# Fitting a nanobody to a YceI-like protein

This site on a lipid/polyisoprenoid-binding YceI-like domain-containing protein from Actinomycetes poses a mixed chemical problem. Arginines lie among hydrophobic side chains and exposed backbone, mostly in loops, so a binder has to accommodate charge, nonpolar surface and hydrogen-bonding groups at close quarters.

Target sequence: MDATGNTAATTPRLGRYTIDTDKSSISFKSRHLFGLLPVHGTFAIRGGTVEVAEPIFESSVQAEVDAASFRTGHAQRDAAVRSVTFLDTDRHPLITFASDRVDTTTVSGTLTTCGRSRPASLSIVHSEVLADAFTVRATTRVDRTAFGVTAARGMAGRHLDLTLEIRCVRI

Starting nanobody: QVQLQESGGGLVQAGGSLRLSCAVSGIRVIANDMYWYRQAPGKQRELVAIIRFYGETKYADSAKGRFTISRDNTKNTVYLQMDNLKPEDTAVYYCNAEDDDAEYWGQGTQVTVSS

Computed backbone of the complex, before any changes:
Amino acid sequence: MDATGNTAATTPRLGRYTIDTDKSSISFKSRHLFGLLPVHGTFAIRGGTVEVAEPIFESSVQAEVDAASFRTGHAQRDAAVRSVTFLDTDRHPLITFASDRVDTTTVSGTLTTCGRSRPASLSIVHSEVLADAFTVRATTRVDRTAFGVTAARGMAGRHLDLTLEIRCVRI
Amino acid sequence: QVQLQESGGGLVQAGGSLRLSCAVSGIRVIANDMYWYRQAPGKQRELVAIIRFYGETKYADSAKGRFTISRDNTKNTVYLQMDNLKPEDTAVYYCNAEDDDAEYWGQGTQVTVSS
């Protein structure tokens, strides 16, 4: 039973789950800068697995994101961001996340993109458990300069705010 | 150290043309929005042209159709081609960029258009 008195919010059944990529999304926005409008966009999830364990801190998450799926709805900008100048998606086609620590509010781990690995923390802001599936909404903030993407102030600020809507289905 | 160095200004007759250059070091022109501003005596500095990191250009109304911003990413240089110049274009022209940390300005180059 969750803190709202809703008995539907229980721990998922133990076991292995895959990310249902068709029902999951990663969206982001740049911070609103003085004189500039925020930039909104998406990435596509390539796949991932979750091991749900008891106690929960023995659980694990691994996910892969298609770096070339970067999309803001502006073709010229999107092509520039995929180029060697920024993400260099031909050389670095995958963005990966692997958990180090899981609890009921946070998934911490290592984010790897552009050939660099850095600590990252996902804040779980909502979850819902179904029979053989669960969904999670999580948020995080990524400092793009930590990965060597140090220019392009005009497209976005230094930090990106990401929202993840993830559905996992038990195997 | 980021440096922006303008050149190409001077005295020109009305109806003439000039090409300004901005040599950039310390940041990559291909990765940044780049700007030209100008400031006439006794007036506020005003935006003239933008080239976005992805190549799209924008112009102030006073510059449309007469000025062209461009860049050479291999030389790390930004240009402002100014055609059909008018006395009202007389000003100091400044190259400008910003990165994650700061805003950068060149020293400016004087353009004087005589009638």

All structures and outcomes here are computed predictions, not measurements. Numbering runs sequentially along each chain rather than following an antibody scheme.

## 1. F53→W/E98→F/D100→Y

The variant F53→W/E98→F/D100→Y comes out ahead of the starting design in the prediction. In CDR2, W53 keeps the target's A80, V81 and M155, trading R77 and F86 for A152. In CDR3, F98 leaves target R153 for R31, L33 and G154. Y100 gives up a salt bridge to target R144, but lies against R144, T145, T150, R153, G157 and R158, and its backbone hydrogen-bonds to R31.

The rings plausibly cover more surface, including the arginines' flat faces, but the pose also shifts and no mutation can be credited alone. All three are carried forward.

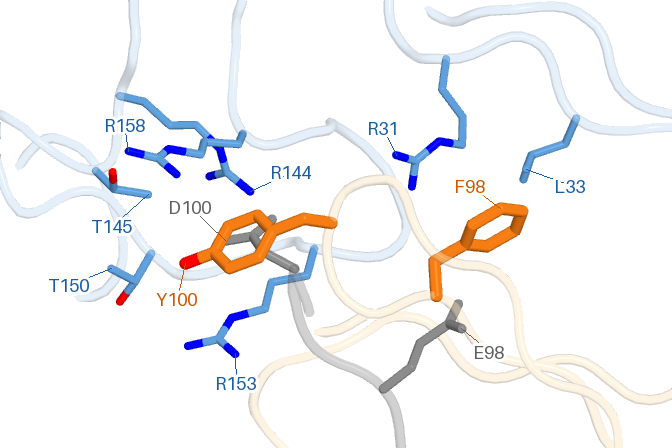
D100→Y and E98→F near target R31, L33, R144 and R153, with old side chains gray, new ones orange and target residues blue. In every panel, a dashed line is a polar contact in that particular model; only those that persist from model to model count as bonds in the text.

## 2. D101→E

D101→E falls far behind the best design so far. The CDR3 aspartate forms a salt bridge with target R31, whereas the glutamate variant cannot be placed with confidence. Since the charge is unchanged, side-chain length or loop geometry may matter.

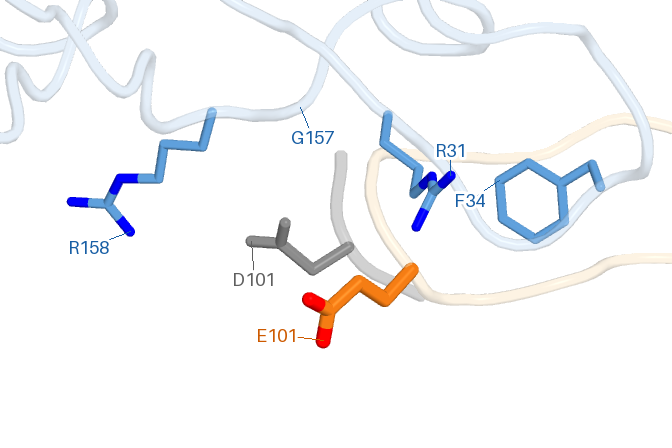
D101→E beside target R31, F34, G157 and R158.

## 3. D33→V/F98→W/D99→W

With D33→V/F98→W/D99→W, the design lands far behind, without a reliable pose. Beforehand, D33 in CDR1 rests on target G154, F98 covers R31, L33 and G154, and D99 pairs with target R153. Lost charge or added bulk could be responsible, and this variant cannot separate them.

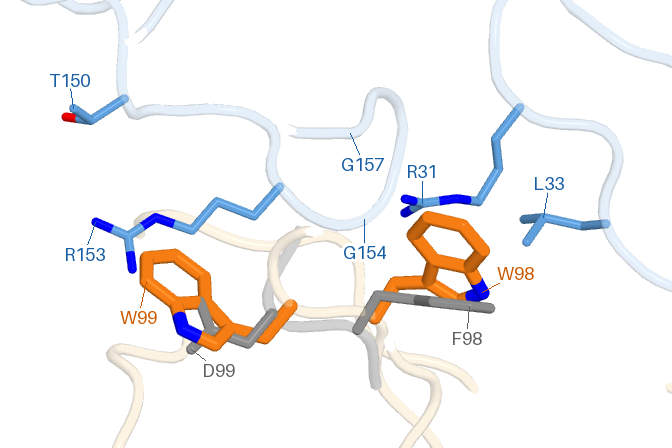
F98→W and D99→W laid onto the earlier pose, near target R31, L33 and R153.

## 4. Y35→T

The prediction puts Y35→T ahead. The CDR1 tyrosine leans on target L33, while threonine makes no lasting contact. Elsewhere, binder Y54 gains a hydrogen bond to target R77, and binder F98 loses target G154. A smaller residue may let its neighbours settle better, though the contacts give no clear explanation. T35 is kept.

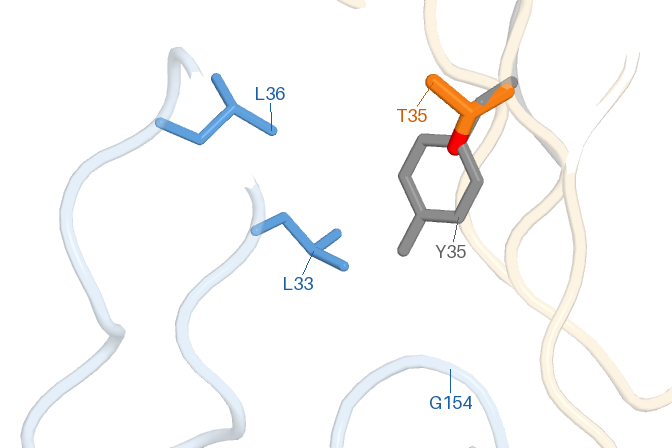
Y35→T with target L33, L36 and G154.

## 5. D101→E

On the T35 background, D101→E again comes out far behind, and no dependable complex emerges. Here D101 only grazes the target's R31, G157 and R158, so a broken salt bridge cannot be the whole explanation. The aspartate may help shape CDR3.

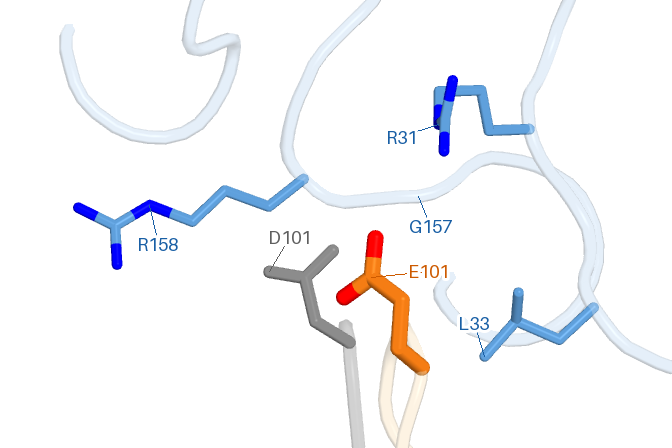
D101→E near target R31, L33, G157 and R158.

## 6. D33→Y/Y54→E/D99→N

D33→Y/Y54→E/D99→N trails far behind, with its placement uncertain. It puts a large ring where D33 meets target G154 and neutralizes the binder's partner for target R153. It also removes the CDR2 tyrosine that lies along target Q76, R77 and A80 and hydrogen-bonds to R77. Any of these could be costly.

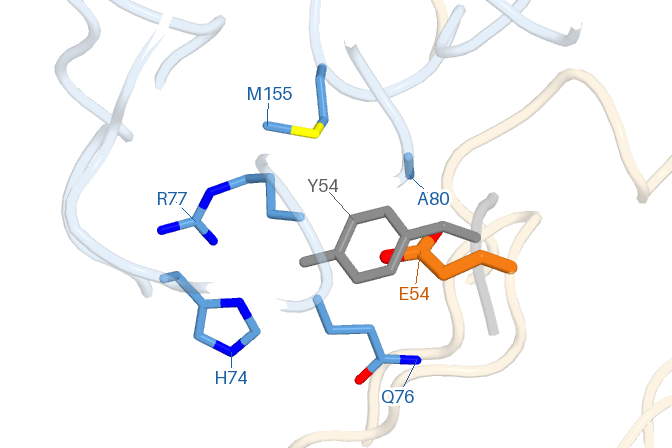
Y54→E laid onto the earlier pose, beside target Q76, R77 and A80.

## 7. E56→S

E56→S leaves the design far behind in the prediction. This CDR2 glutamate rests against target H74 and hydrogen-bonds to it, and with serine no convincing pose is found. Serine can hydrogen-bond too, but it is uncharged and probably too short to reach.

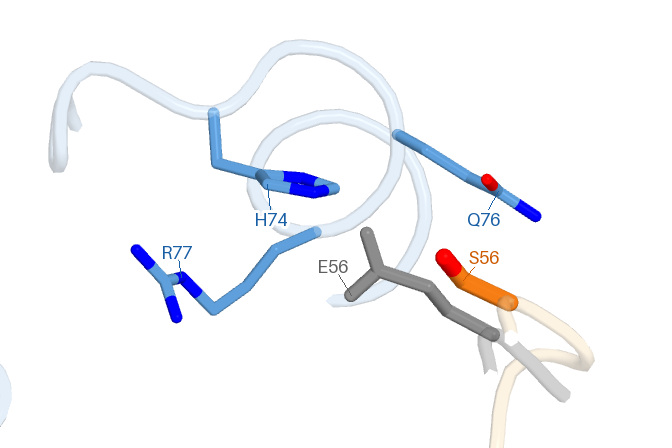
E56→S with target H74, Q76 and R77.

## 8. W53→V

The W53→V variant also ends up far behind. Tryptophan spans a hydrophobic patch formed by the target's A80, V81, F86, A151, A152 and M155. Valine yields no trustworthy pose, which suggests that this patch needs size as well as nonpolar character.

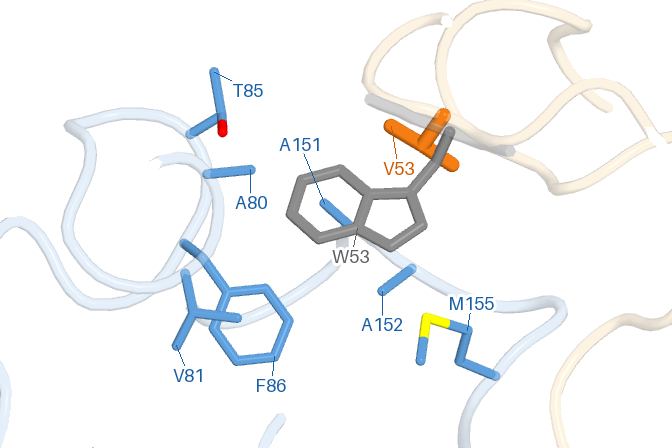
W53→V among target A80, V81, F86 and M155.

## 9. A31→T/F98→D/Y100→D

Together, A31→T/F98→D/Y100→D put the design far behind and leave its pose unresolved. In the best design so far, A31 in CDR1 bonds backbone to backbone with target A152, F98 covers target R31 and L33, and Y100 lies among target R144, R153 and R158. Acids might seem natural partners for these arginines, but they probably cannot replace the rings' packing. The threonine may also contribute.

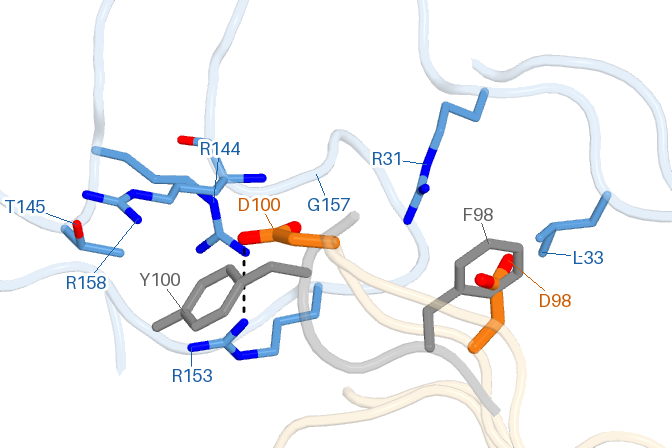
Y100→D and F98→D near target R31, L33, R144, R153 and R158.

## 10. F98→E

F98→E, restoring the starting residue, comes out far behind. The ring against target R31 and L33 is gone, and the model settles on no firm arrangement. This isolates position 98 and suggests that covering nonpolar surface matters more here than offering R31 an opposite charge.

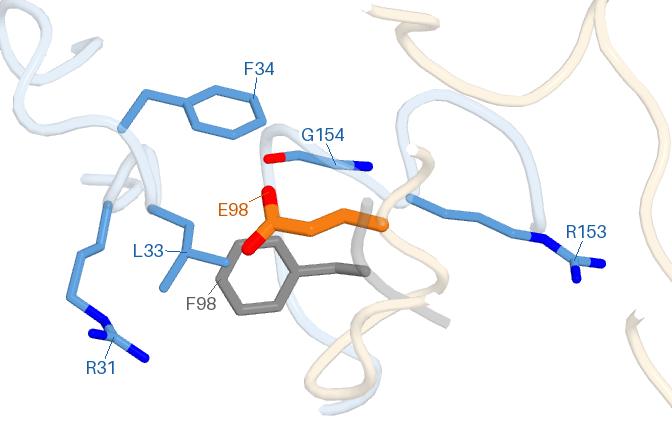
F98→E beside target R31, L33 and F34.

## 11. F98→L

F98→L is behind in the prediction, though less severely than glutamate. Leucine still meets target R31 and L33 and adds G154, while binder Y100 loses target T150. Hydrophobicity seems to preserve the pose, with a flat phenyl ring fitting better than a branched chain.

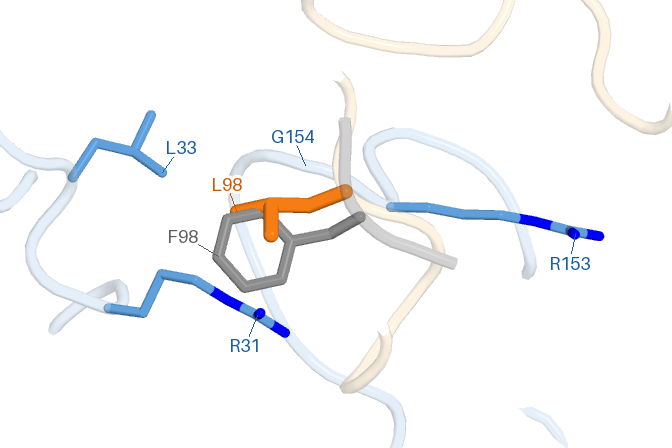
F98→L with target R31, L33, R153 and G154.

## 12. W53→F

The reversion W53→F falls behind. Phenylalanine holds the target's A80, F86, A152 and M155 but misses V81 and A151. Binder Y54 also loses target A80, while binder E56 gains a salt bridge to target R77. The order of tryptophan, phenylalanine, then valine is consistent with a patch that rewards broad coverage, and W53 stays.

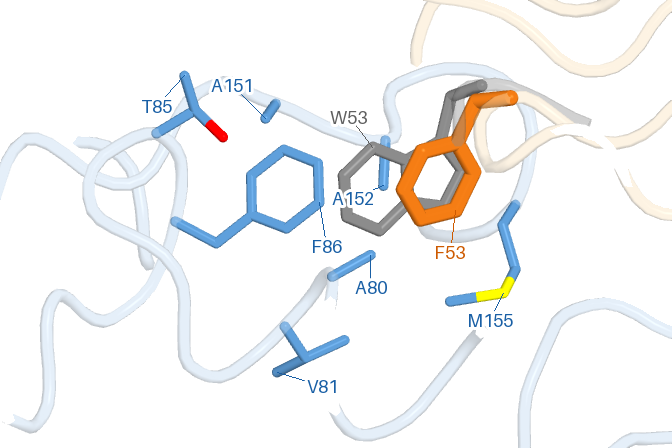
W53→F among target A80, V81, F86, A151 and M155.

## 13. R52→W

R52→W moves ahead in the prediction. The CDR2 arginine only brushes the target's L33, L36, V39 and M155, whereas tryptophan sits against L33, L36 and M155. An indole presumably suits this greasy surface better than a charge does.

In CDR1, N32 and D33 gain hydrogen bonds to the target backbone at R153 and G154, respectively, and D33 also meets target A152. Binder Y54 loses its hydrogen bond to target R77. This variant becomes the best design so far.

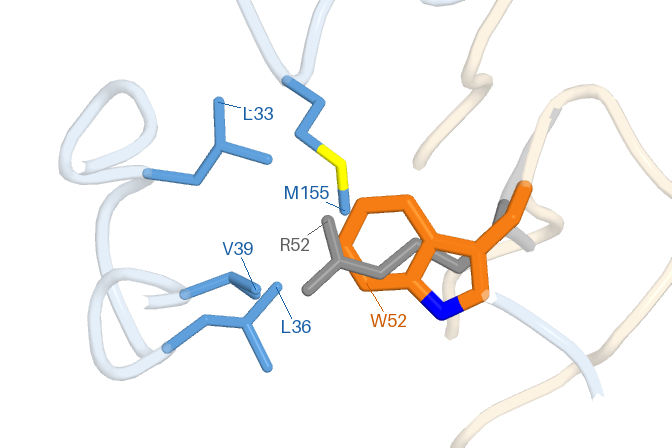
R52→W beside target L33, L36, V39 and M155.

## 14. D101→K

D101→K drops far behind, with no credible pose. The aspartate is again paired with target R31 in this background, and lysine would be expected to repel that arginine. Since glutamate also fares badly, extra length may hurt as well.

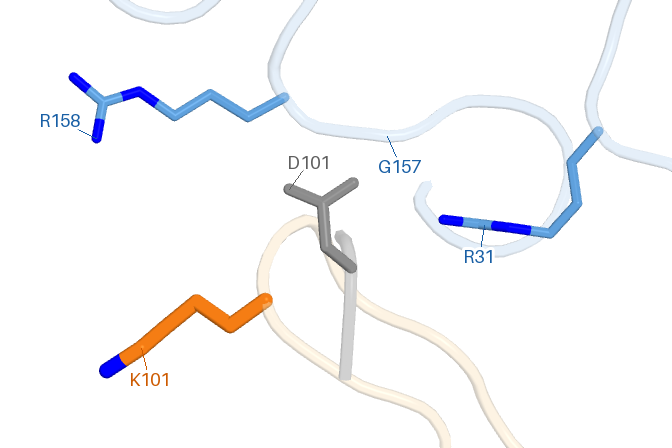
D101→K laid onto the earlier pose, near target R31, G157 and R158.

## 15. K58→R

K58→R comes out about level with the best design so far. The CDR2 lysine lies against target L36, which arginine only skims. The two long, positive side chains appear roughly interchangeable, and K58 is retained.

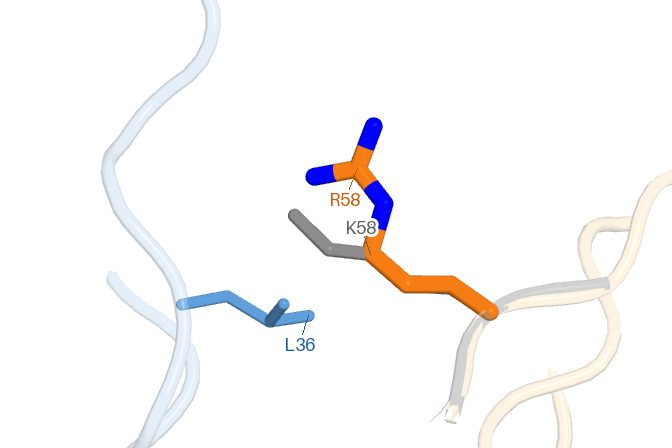
K58→R next to target L36.

## 16. F98→E

With W52 present, F98→E is still far behind, although this time a pose is predicted. Phenylalanine covers target R31, L33 and G154; glutamate instead touches L33 and F34 and hydrogen-bonds to the L33 backbone.

CDR1 rearranges too. D33 leaves target A152 and G154 for H32, and binder N32 loses its bond to the target's R153 backbone as binder A31 gains one. The new polar contacts apparently do not make up for the ring.

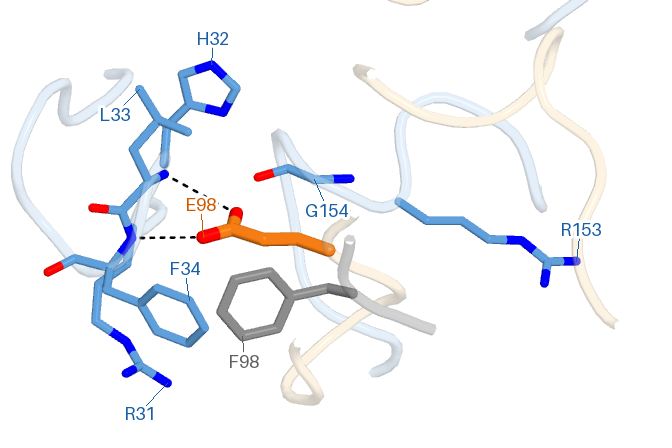
F98→E with target R31, H32, L33, F34 and G154.

## 17. K58→N

The prediction places K58→N far behind. Asparagine loses lysine's contact with target L36 and finds no steady replacement. Binder Y37 also loses its hydrogen bond to the target's F34 backbone, and binder W53 loses target T85 and M155. Given that arginine is tolerated, length or positive charge at 58 may steady the wider interface.

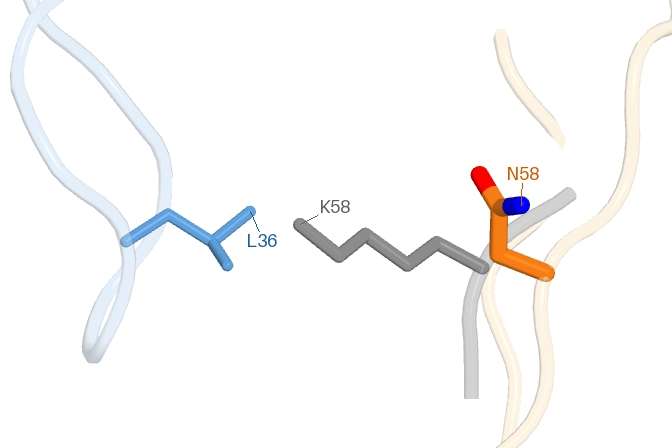
K58→N next to target L36.

## What the target wants from a binder

The overall best design is variant 13, which carries Y35→T/R52→W/F53→W/E98→F/D100→Y. It comes out far ahead of the start, with a confidently predicted interface.

Final sequence: QVQLQESGGGLVQAGGSLRLSCAVSGIRVIANDMTWYRQAPGKQRELVAIIWWYGETKYADSAKGRFTISRDNTKNTVYLQMDNLKPEDTAVYYCNAFDYDAEYWGQGTQVTVSS

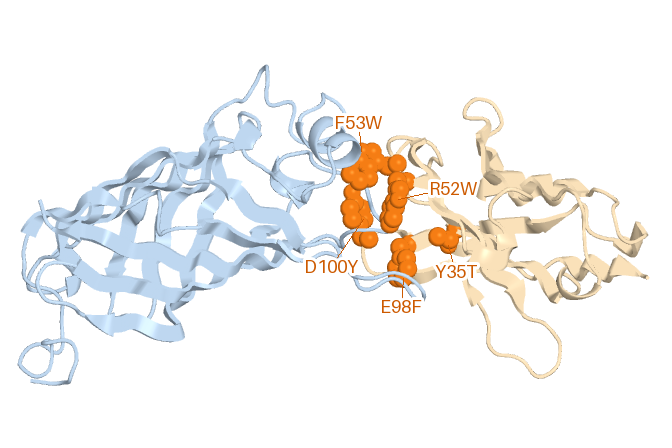
The whole final complex, with the target pale blue, the binder pale orange and side chains that differ from the start as orange spheres.

The predictions favor aromatic side chains at the core of the interface: W52 against target L33, L36 and M155, W53 across the patch around target V81 and F86, and F98 over target R31 and L33. Binder Y100 packs broadly among the target's arginines, though it is never changed alone.

Around these rings, they favor aspartate at binder position 101 near target R31, glutamate at 56 reaching target H74, a long basic residue at 58 beside target L36, and threonine over tyrosine at 35. In the model, binder residues 31 to 33 hydrogen-bond to the target backbone from A152 to M155, and binder D99 pairs with target R153, although their separate contributions are untested.

The predictions disfavor shrinking 53, 56 or 58, lengthening 101, and placing an acid at 98, however inviting the nearby arginines look.